Mutations in a minibinder against EngB

Target, the probable GTP-binding protein EngB from Synergistota: MRWQAQLRVTAFTPEQIPPAEGPEIAFVGRSNVGKSTLLNGLMGQKLAHVSSKPGKTRSINFYSVEAGRKFTLVDLPGFGYAALSRSERESWNRLIGDFLSTRGALRLIVHLVDIRHGLLAKDEDFQEWSRNLETPVFVVFTKADKISSGKRSGLVRQYVSAGLRSWDKPLVCSSQEPKTIEALRSFIEAFLDRSDGASEEEGK

Starting binder, 77 residues: SSEEEKEKEEIKKKMEELKKQIEAYKKKGGSEADLESFYKQLIELNSDIQTLQKKFGTDQSELNQQLKSLVNSYDDL

Predicted structure:
């Protein structure tokens, strides 16, 4: 289904995090994993800033999406954002951790991993930290166009055998391969539909 | 409302002032104190927009997009 999206809020501080407006799907990953480009591909619009270097700001972006129903994409700062002092970095890590662990409307965390590398140290830290979250963590590999299509399944199997954890079988995506983006959109739509009529956790 | 439009215009003026400061920094350079000041102003602008939205019960999509443009300009410094 075609998505119609807009930037709802940018939050720099905990006080600026808005009330939830329906189910939320968060995106995390290392800086330079291609998160902004993937988000723009999903939304069909150039709403997320794409740069060859990490940004200076430590903001959370909330995108309202209409696709037969309303939901929110939450764009979190990339791992390894190193422009800050240790104190500032610890405060931001606490903010992001608190958001992911306590946000009642959060239904899925998409962990973006570059298919060429698999889990690097910061990814391993995130996967270990997230083991106790109630919210499922689903892995999506990025930059699939950098690997021949015949090799992709083998690499994914290797990463899973080595301990990569994912709520469902990881998807493999490239912003340069529209069919892979359509598959991720369909996955998200189906995921939200499955939870819509069953039981939704309230007041988390 | 006329009050809402006045408050919106005040926020736009602050955004234009910050935009000029960032452009001057791009051309002439500056200090780390300048960068910290820009960041603080971005935080305050975001708070101003959220306060406006809450006060009048309206979405301020235009202001949010303008703020995002400033954030992007700051990030590129």
């Amino acid at each position: 289904m075609r998505w119609q999206a807009q930037l709802r809020v940018t939050a720099f501080t905990p006080e600026q995090i808005p009330p939830a407006e329906g189910p939320e799907i968060a995106f995390v990953g290392r800086s330079n994993v291609g998160k902004s480009t993937l988000l723009n591909g999903l939304m069909g619009q150039k709403l997320a800033h794409v740069s060859s270097k990490p940004g200076k700001t430590r903001s959370i972006n909330f995108y309202s999406v209409e696709a037969g129903r309303k939901f929110t994409l939450v764009d979190l700062p990339g791992f390894g954002y190193a422009a800050l002092s240790r104190s500032e970095r610890e405060s931001w890590n606490r903010l992001i951790g608190d958001f992911l662990s306590t946000r009642g409307a959060l239904r899925l965390i998409v962990h973006l991993v570059d298919i060429r590398h698999g889990l690097l140290a910061k990814d391993e830290d995130f996967q270990e930290w997230s083991r106790n979250l109630e919210t499922p963590v689903f892995v999506v590999f990025t930059k699939a166009d950098k690997i021949s299509s015949g090799k992709r399944s083998g690499l994914v199997r290797q990463y899973v055998s080595a301990g990569l954890r994912s709520w469902d079988k990881p998807l493999v995506c490239s912003s340069q391969e529209p069919k892979t983006i359509e598959a991720l959109r369909s996955f998200i739509e189906a995921f939200l539909d499955r939870s819509d009529g069953a039981s939704e956790e309230e007041g988390k | 409302s006329s009050e809402e439009e006045k408050e919106k215009e005040e926020i736009k003026k602050k955004m234009e002032e910050l935009k000029k400061q960032i452009e001057a920094y791009k051309k002439k350079g500056g200090s780390e104190a300048d960068l910290e000041s820009f960041y603080k102003q971005l935080i305050e602008l975001n708070s101003d927009i959220q306060t406006l939205q809450k006060k009048f019960g309206t979405d301020q999509s235009e202001l949010n997009q303008q703020l995002k443009s400033l954030v992007n300009s700051y990030d590129d410094l």

The starting binder faced the target with its second and third helices. The site ran from a target strand containing Leu7 through Thr10, past Phe12, to Gln16, and included a loop stretch from His49 to Thr57. It thus offered both hydrophobic side chains and backbone groups available for hydrogen bonding. All structures and effects on binding described here were computed, not measured.

Round 1. With L77Y, the binder's engagement with the target was predicted to be preserved. Leu77, the binder's last residue, had hydrogen-bonded to target Lys56 through its backbone, which may explain why the side chain mattered little. Tyrosine could not be placed reliably, and the starting design was kept.

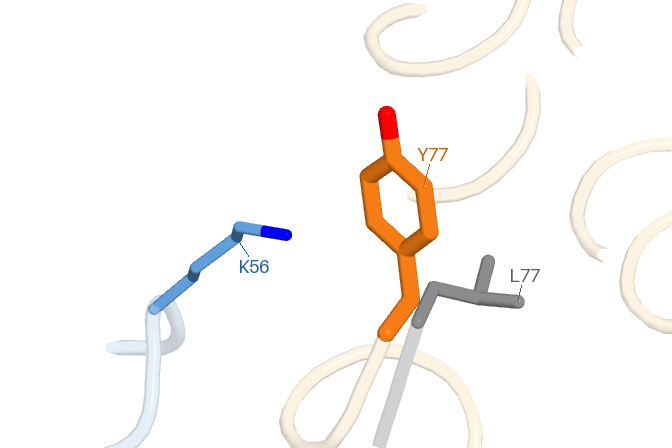
L77Y beside target Lys56, with the old side chain in gray, the new one in orange and the target in blue. Here and below, any dashes link polar atoms that lie close in one sampled model; the text follows the consensus of the predictions, so the two can differ.

Round 2. When Y39Q was modeled, the complex was destabilized. Tyr39, on the binder's second helix, had rested against target Phe12, Thr57 and Arg58. The position of the glutamine was uncertain, but a flexible amide would plausibly cover that patch less well than a flat aromatic ring.

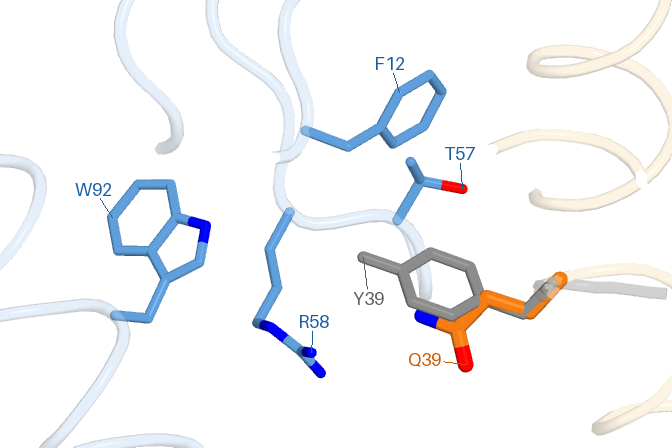
Y39Q with target Phe12, Thr57, Arg58 and Trp92.

Round 3. Given Y39W, the model expected diminished binding. Tryptophan kept an aromatic ring at this position, yet no dependable arrangement emerged for it. Aromatic character alone was apparently insufficient, perhaps because the larger indole did not suit the space tyrosine had filled beside target Phe12.

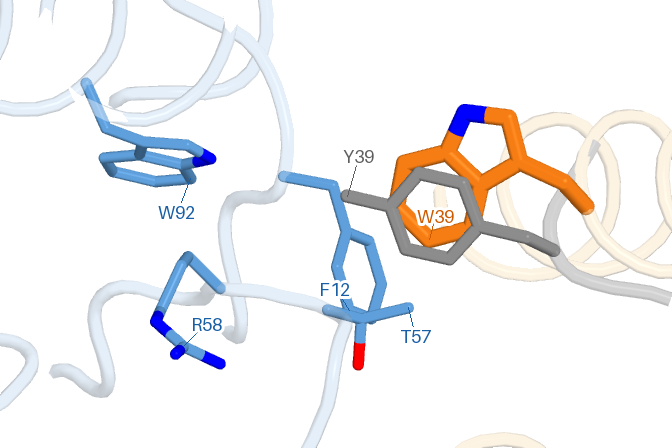
Y39W near target Phe12, Thr57, Arg58 and Trp92.

Round 4. Carrying Y39A, the binder was predicted to attach less firmly. The geometry was again uncertain, although a methyl group could hardly replace the ring's packing against target Phe12, Thr57 and Arg58. With polar, larger and smaller replacements all disfavored, the binder kept Tyr39.

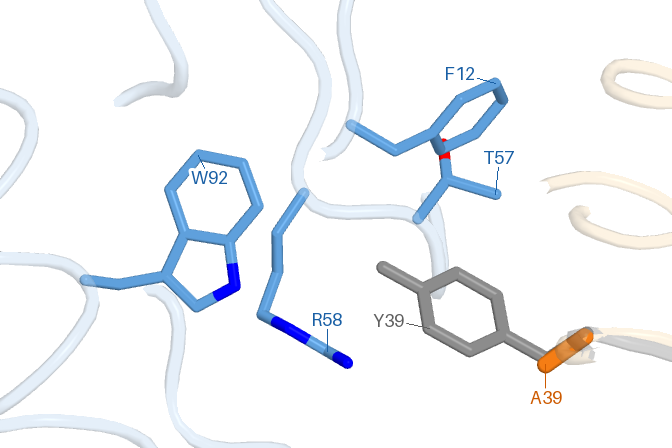
Y39A laid onto the earlier design's pose, with target Phe12, Thr57, Arg58 and Trp92.

Round 5. When the binder took on Q50H and L77R, its predicted engagement was impaired. Gln50, on the second helix, had lain against target Gln16 and hydrogen-bonded to its backbone, while binder Leu77 had bonded to target Lys56. Neither replacement was placed with confidence, so the loss could not be traced to either mutation. Both were dropped.

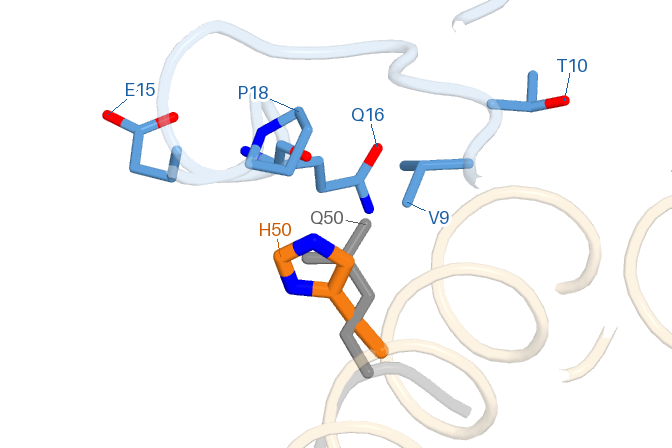
Q50H with target Val9, Thr10, Glu15, Gln16 and Pro18.

Round 6. Modeling K68T left the complex essentially unaffected. Lys68, on the binder's third helix, had leaned on target Leu7, whereas the shorter threonine only grazed it. This suggested that neither the long chain nor its positive charge was essential. The starting design remained the best design so far.

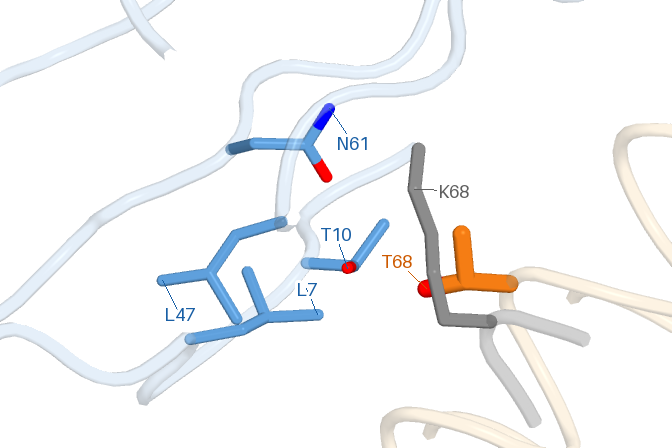
K68T among target Leu7, Thr10, Leu47 and Asn61.

Round 7. Given N64Q, binding was expected to improve. Asn64, on the third helix, had made a hydrogen bond to the backbone of target Arg8; glutamine instead packed against target Arg8 and Val9. Its extra methylene probably let it lie along more of the strand while retaining a polar tip. N64Q was carried forward.

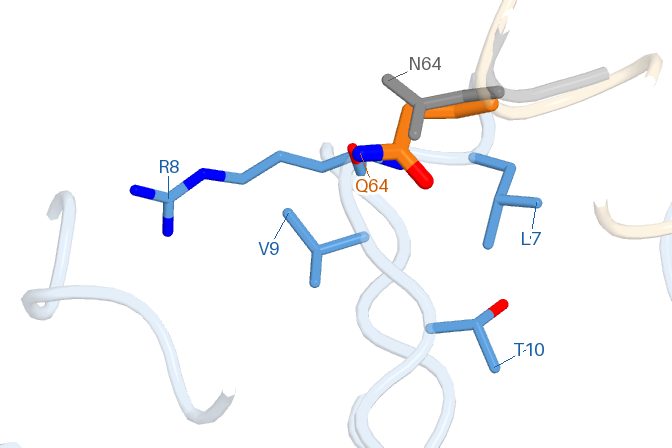
N64Q alongside target Leu7, Arg8, Val9 and Thr10.

Round 8. Carrying D75N, the binder was computed to hold less firmly than the best design so far. Asp75, late in the third helix, had packed against target Gly55 and Thr57, with hydrogen bonds to the backbone of Lys56 and Thr57 and to the Thr57 side chain. Asparagine merely brushed target Lys53 and Lys56. A carboxylate accepts hydrogen bonds at both oxygens, so exchanging one for a donor likely spoiled the match to this loop. The aspartate stayed.

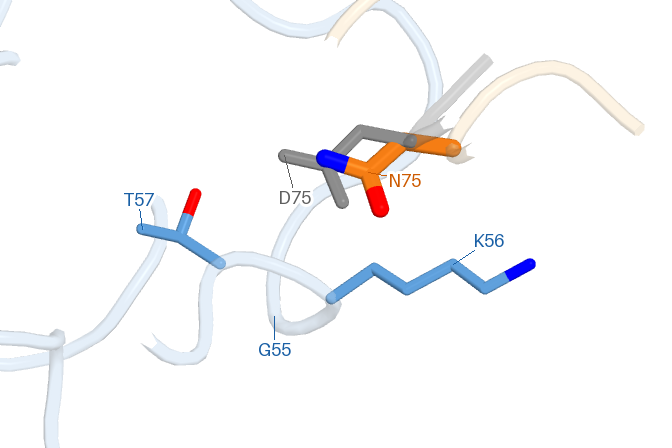
D75N at target Gly55, Lys56 and Thr57.

Round 9. With Q50N and Y74W, engagement was predicted to be impaired. The shorter binder Asn50 scarcely reached target Gln16, and binder Ser47 also lost its hydrogen bond to that residue. On the third helix, Tyr74 had covered target Lys56 and Thr57; tryptophan packed only against Lys56. New backbone hydrogen bonds from binder Trp74 and Asp75 to Lys56 apparently did not compensate, and the pair was discarded.

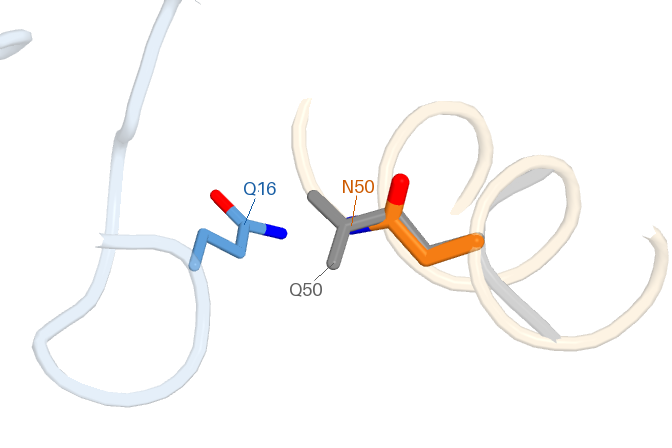
Q50N and target Gln16, with the old binder laid onto the new pose.

Round 10. When K68N was modeled, the complex was stabilized. Asparagine rested on target Leu7 just as lysine had, so the contacts did not explain the gain. Removing the charge was not a sufficient explanation either, since threonine had done that without benefit. K68N joined N64Q in the best design so far.

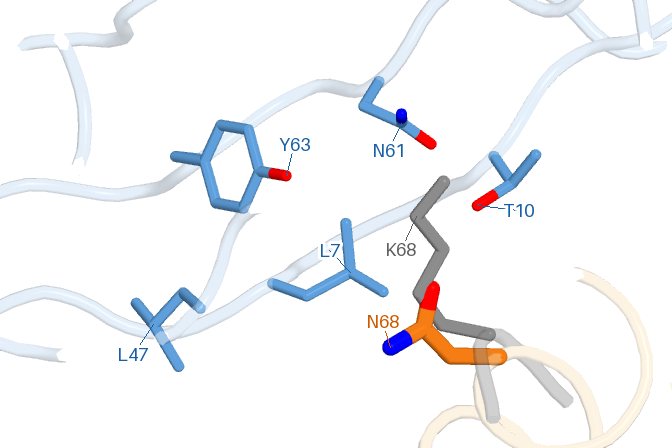
K68N with target Leu7, Thr10, Leu47, Asn61 and Tyr63.

Round 11. Given D59N and S61Q, the model expected roughly unaltered binding. Neither Asp59, in a binder loop, nor Ser61, on the third helix, had touched the target consistently. Asn59 still did not, and Gln61 only skimmed target Gln6. Both positions seemed peripheral in this design, and neither mutation was kept.

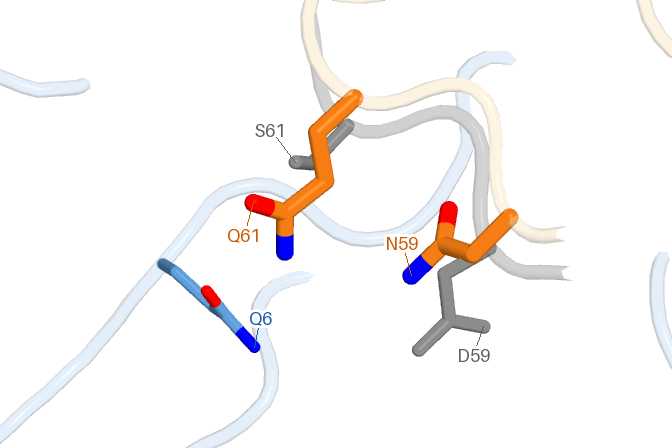
S61Q and D59N shown with target Gln6.

Round 12. Carrying N46S and S47T, the binder was predicted to attach far more firmly. On the second helix, Ser46 kept the asparagine's hydrogen bond to the target Thr10 backbone and its packing against Phe12, but gave up contact with Gln16. Binder Thr47 bonded to target Gln16 as serine had. Elsewhere, binder Leu42, Gln50 and Gln64 gained packing against target Phe12, Val9 and Leu7, respectively, while binder Asp76 lost a hydrogen bond to target His49. A smaller residue at 46 may have let the helices settle closer, but the mutations were not tested separately. Both were carried forward.

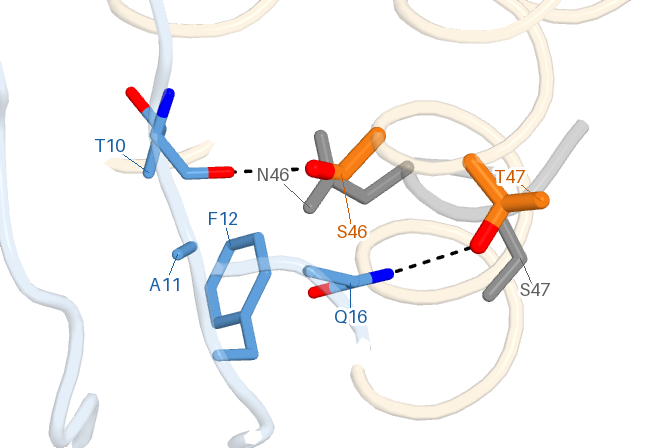
N46S and S47T facing target Thr10, Ala11, Phe12 and Gln16.

Round 13. Once the binder took on I43L and L67M, its predicted engagement was severely impaired. Leu43, on the second helix, reproduced isoleucine's packing against target Phe12 and Thr13 and its backbone hydrogen bond to Gln16. On the third helix, Leu67 had hardly met target Thr10, whereas methionine pressed against Thr10 and Phe12. Crowding around Phe12 was conceivable, but the contacts showed no clear cause. Neither mutation was retained.

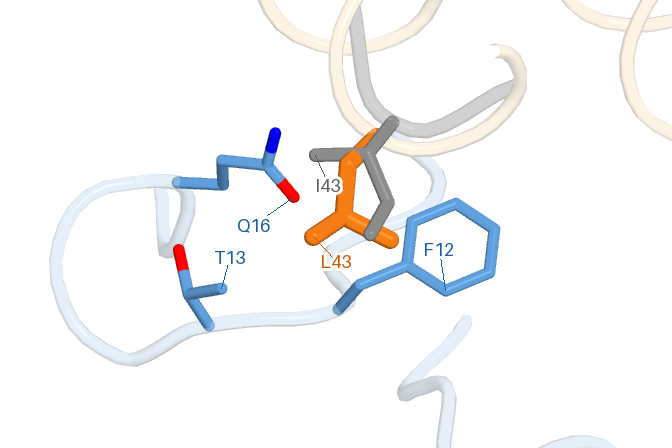
I43L beside target Phe12, Thr13 and Gln16.

Round 14. When Q50L and Q64Y were modeled, the complex was about as stable as before. Binder Leu50 still touched target Gln16 but lost the bond to its backbone and the contact with Val9. Binder Tyr64 spread across target Leu7 through Thr10, without the bond that Gln64 by then made to the Arg8 backbone. Binder Ser46, Ser61 and Asn68 gained hydrogen bonds to the target, while binder Leu42 left target Phe12. Gains and losses appeared to cancel, and the best design so far stood.

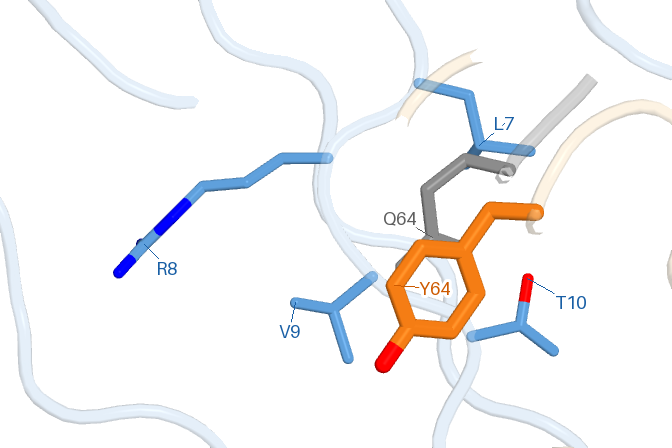
Q64Y along target Leu7, Arg8, Val9 and Thr10.

Round 15. Given Q50Y, the model expected greatly diminished binding. Glutamine had fitted against target Val9 and Gln16 and bonded to the Gln16 backbone; tyrosine made only glancing contact with target Glu15. Binder Gln64 lost its hold on target Leu7 and the Arg8 backbone, and binder Asn72 its bond to target His49, although binder Ser46, Asp75 and Asp76 gained bonds. The bulky ring probably shifted the wider interface, and it was rejected.

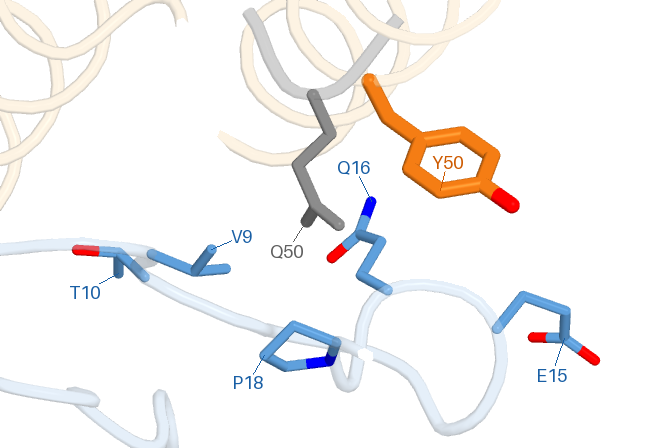
Q50Y among target Val9, Thr10, Glu15, Gln16 and Pro18.

Round 16. Carrying L42I and Q50K, the binder was expected to attach far less firmly. Binder Leu42 had packed against target Phe12, and binder Gln50 against target Val9 and Gln16. Branching near the backbone at 42 or a charge at 50 could have disturbed these contacts, but neither residue had a trustworthy position and the cause remained unresolved. Both mutations were dropped.

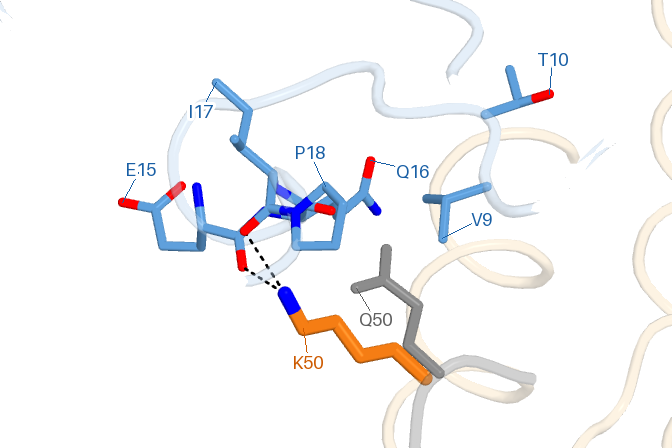
Q50K with target Val9, Thr10, Glu15, Gln16, Ile17 and Pro18.

Round 17. With N68A and N72H, engagement was predicted to be enhanced. Binder Asn68 had rested on target Leu7, whereas alanine only brushed Leu7 and His49. One turn along the third helix, histidine gave up the hydrogen bond from Asn72 to target His49 but packed against both His49 and Ser51. Binder Gln65 also came to lie on target Leu7. The ring may have covered the loop better while alanine made room for a neighbor, though their shares were not separated. Both were kept.

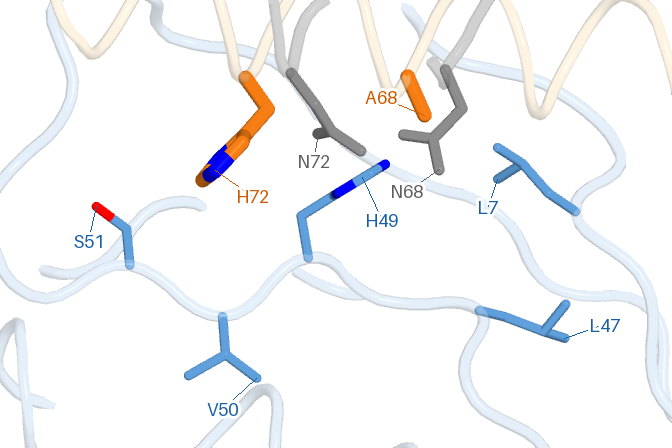
N72H and N68A with target Leu7, Leu47, His49, Val50 and Ser51.

The design from round 17 was the best overall, with far better predicted binding than the start and a confidently modeled interface. It carried N46S, S47T, N64Q, K68A (by way of asparagine) and N72H.

Final binder: SSEEEKEKEEIKKKMEELKKQIEAYKKKGGSEADLESFYKQLIELSTDIQTLQKKFGTDQSELQQQLASLVHSYDDL

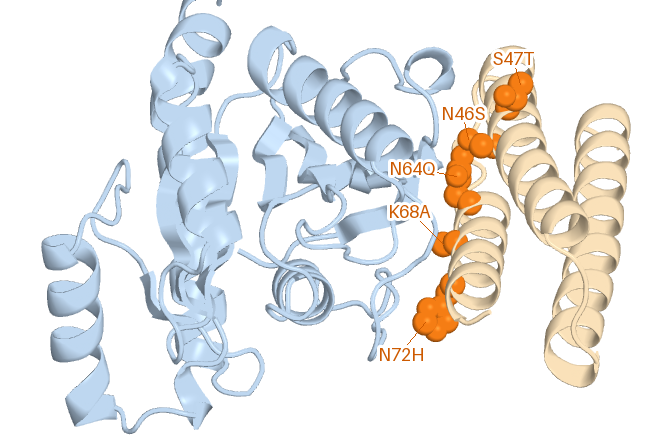
The whole final complex, with the target in pale blue, the binder in pale orange and side chains that differ from the start as orange spheres.

Overall, the predictions favored a binder that surrounded target Phe12 with Tyr39, Leu42, Ile43 and Val71 and offered well-sized polar groups to the target backbone. Binder Ser46 bonded to the backbone of target Thr10, Gln50 to that of Gln16, and Gln64, in the final model, to those of Arg8 and Thr10. The small hydroxyl pair of binder Ser46 and Thr47 brought the largest predicted gain. At the target loop, the preferred features were a carboxylate at binder position 75, facing Lys56 and Thr57, and histidine at 72, facing His49 and Ser51, together with alanine at 68.

The predictions argued against replacing binder Tyr39, turning Asp75 into an amide, or combining I43L with L67M. Glutamine was the safest choice at 50: tyrosine alone was strongly disfavored, histidine, asparagine and lysine each belonged to a losing pair, and leucine only broke even alongside Q64Y. Added contacts did not reliably improve computed binding, so this target appeared to reward side chains of the right reach more than extra bulk.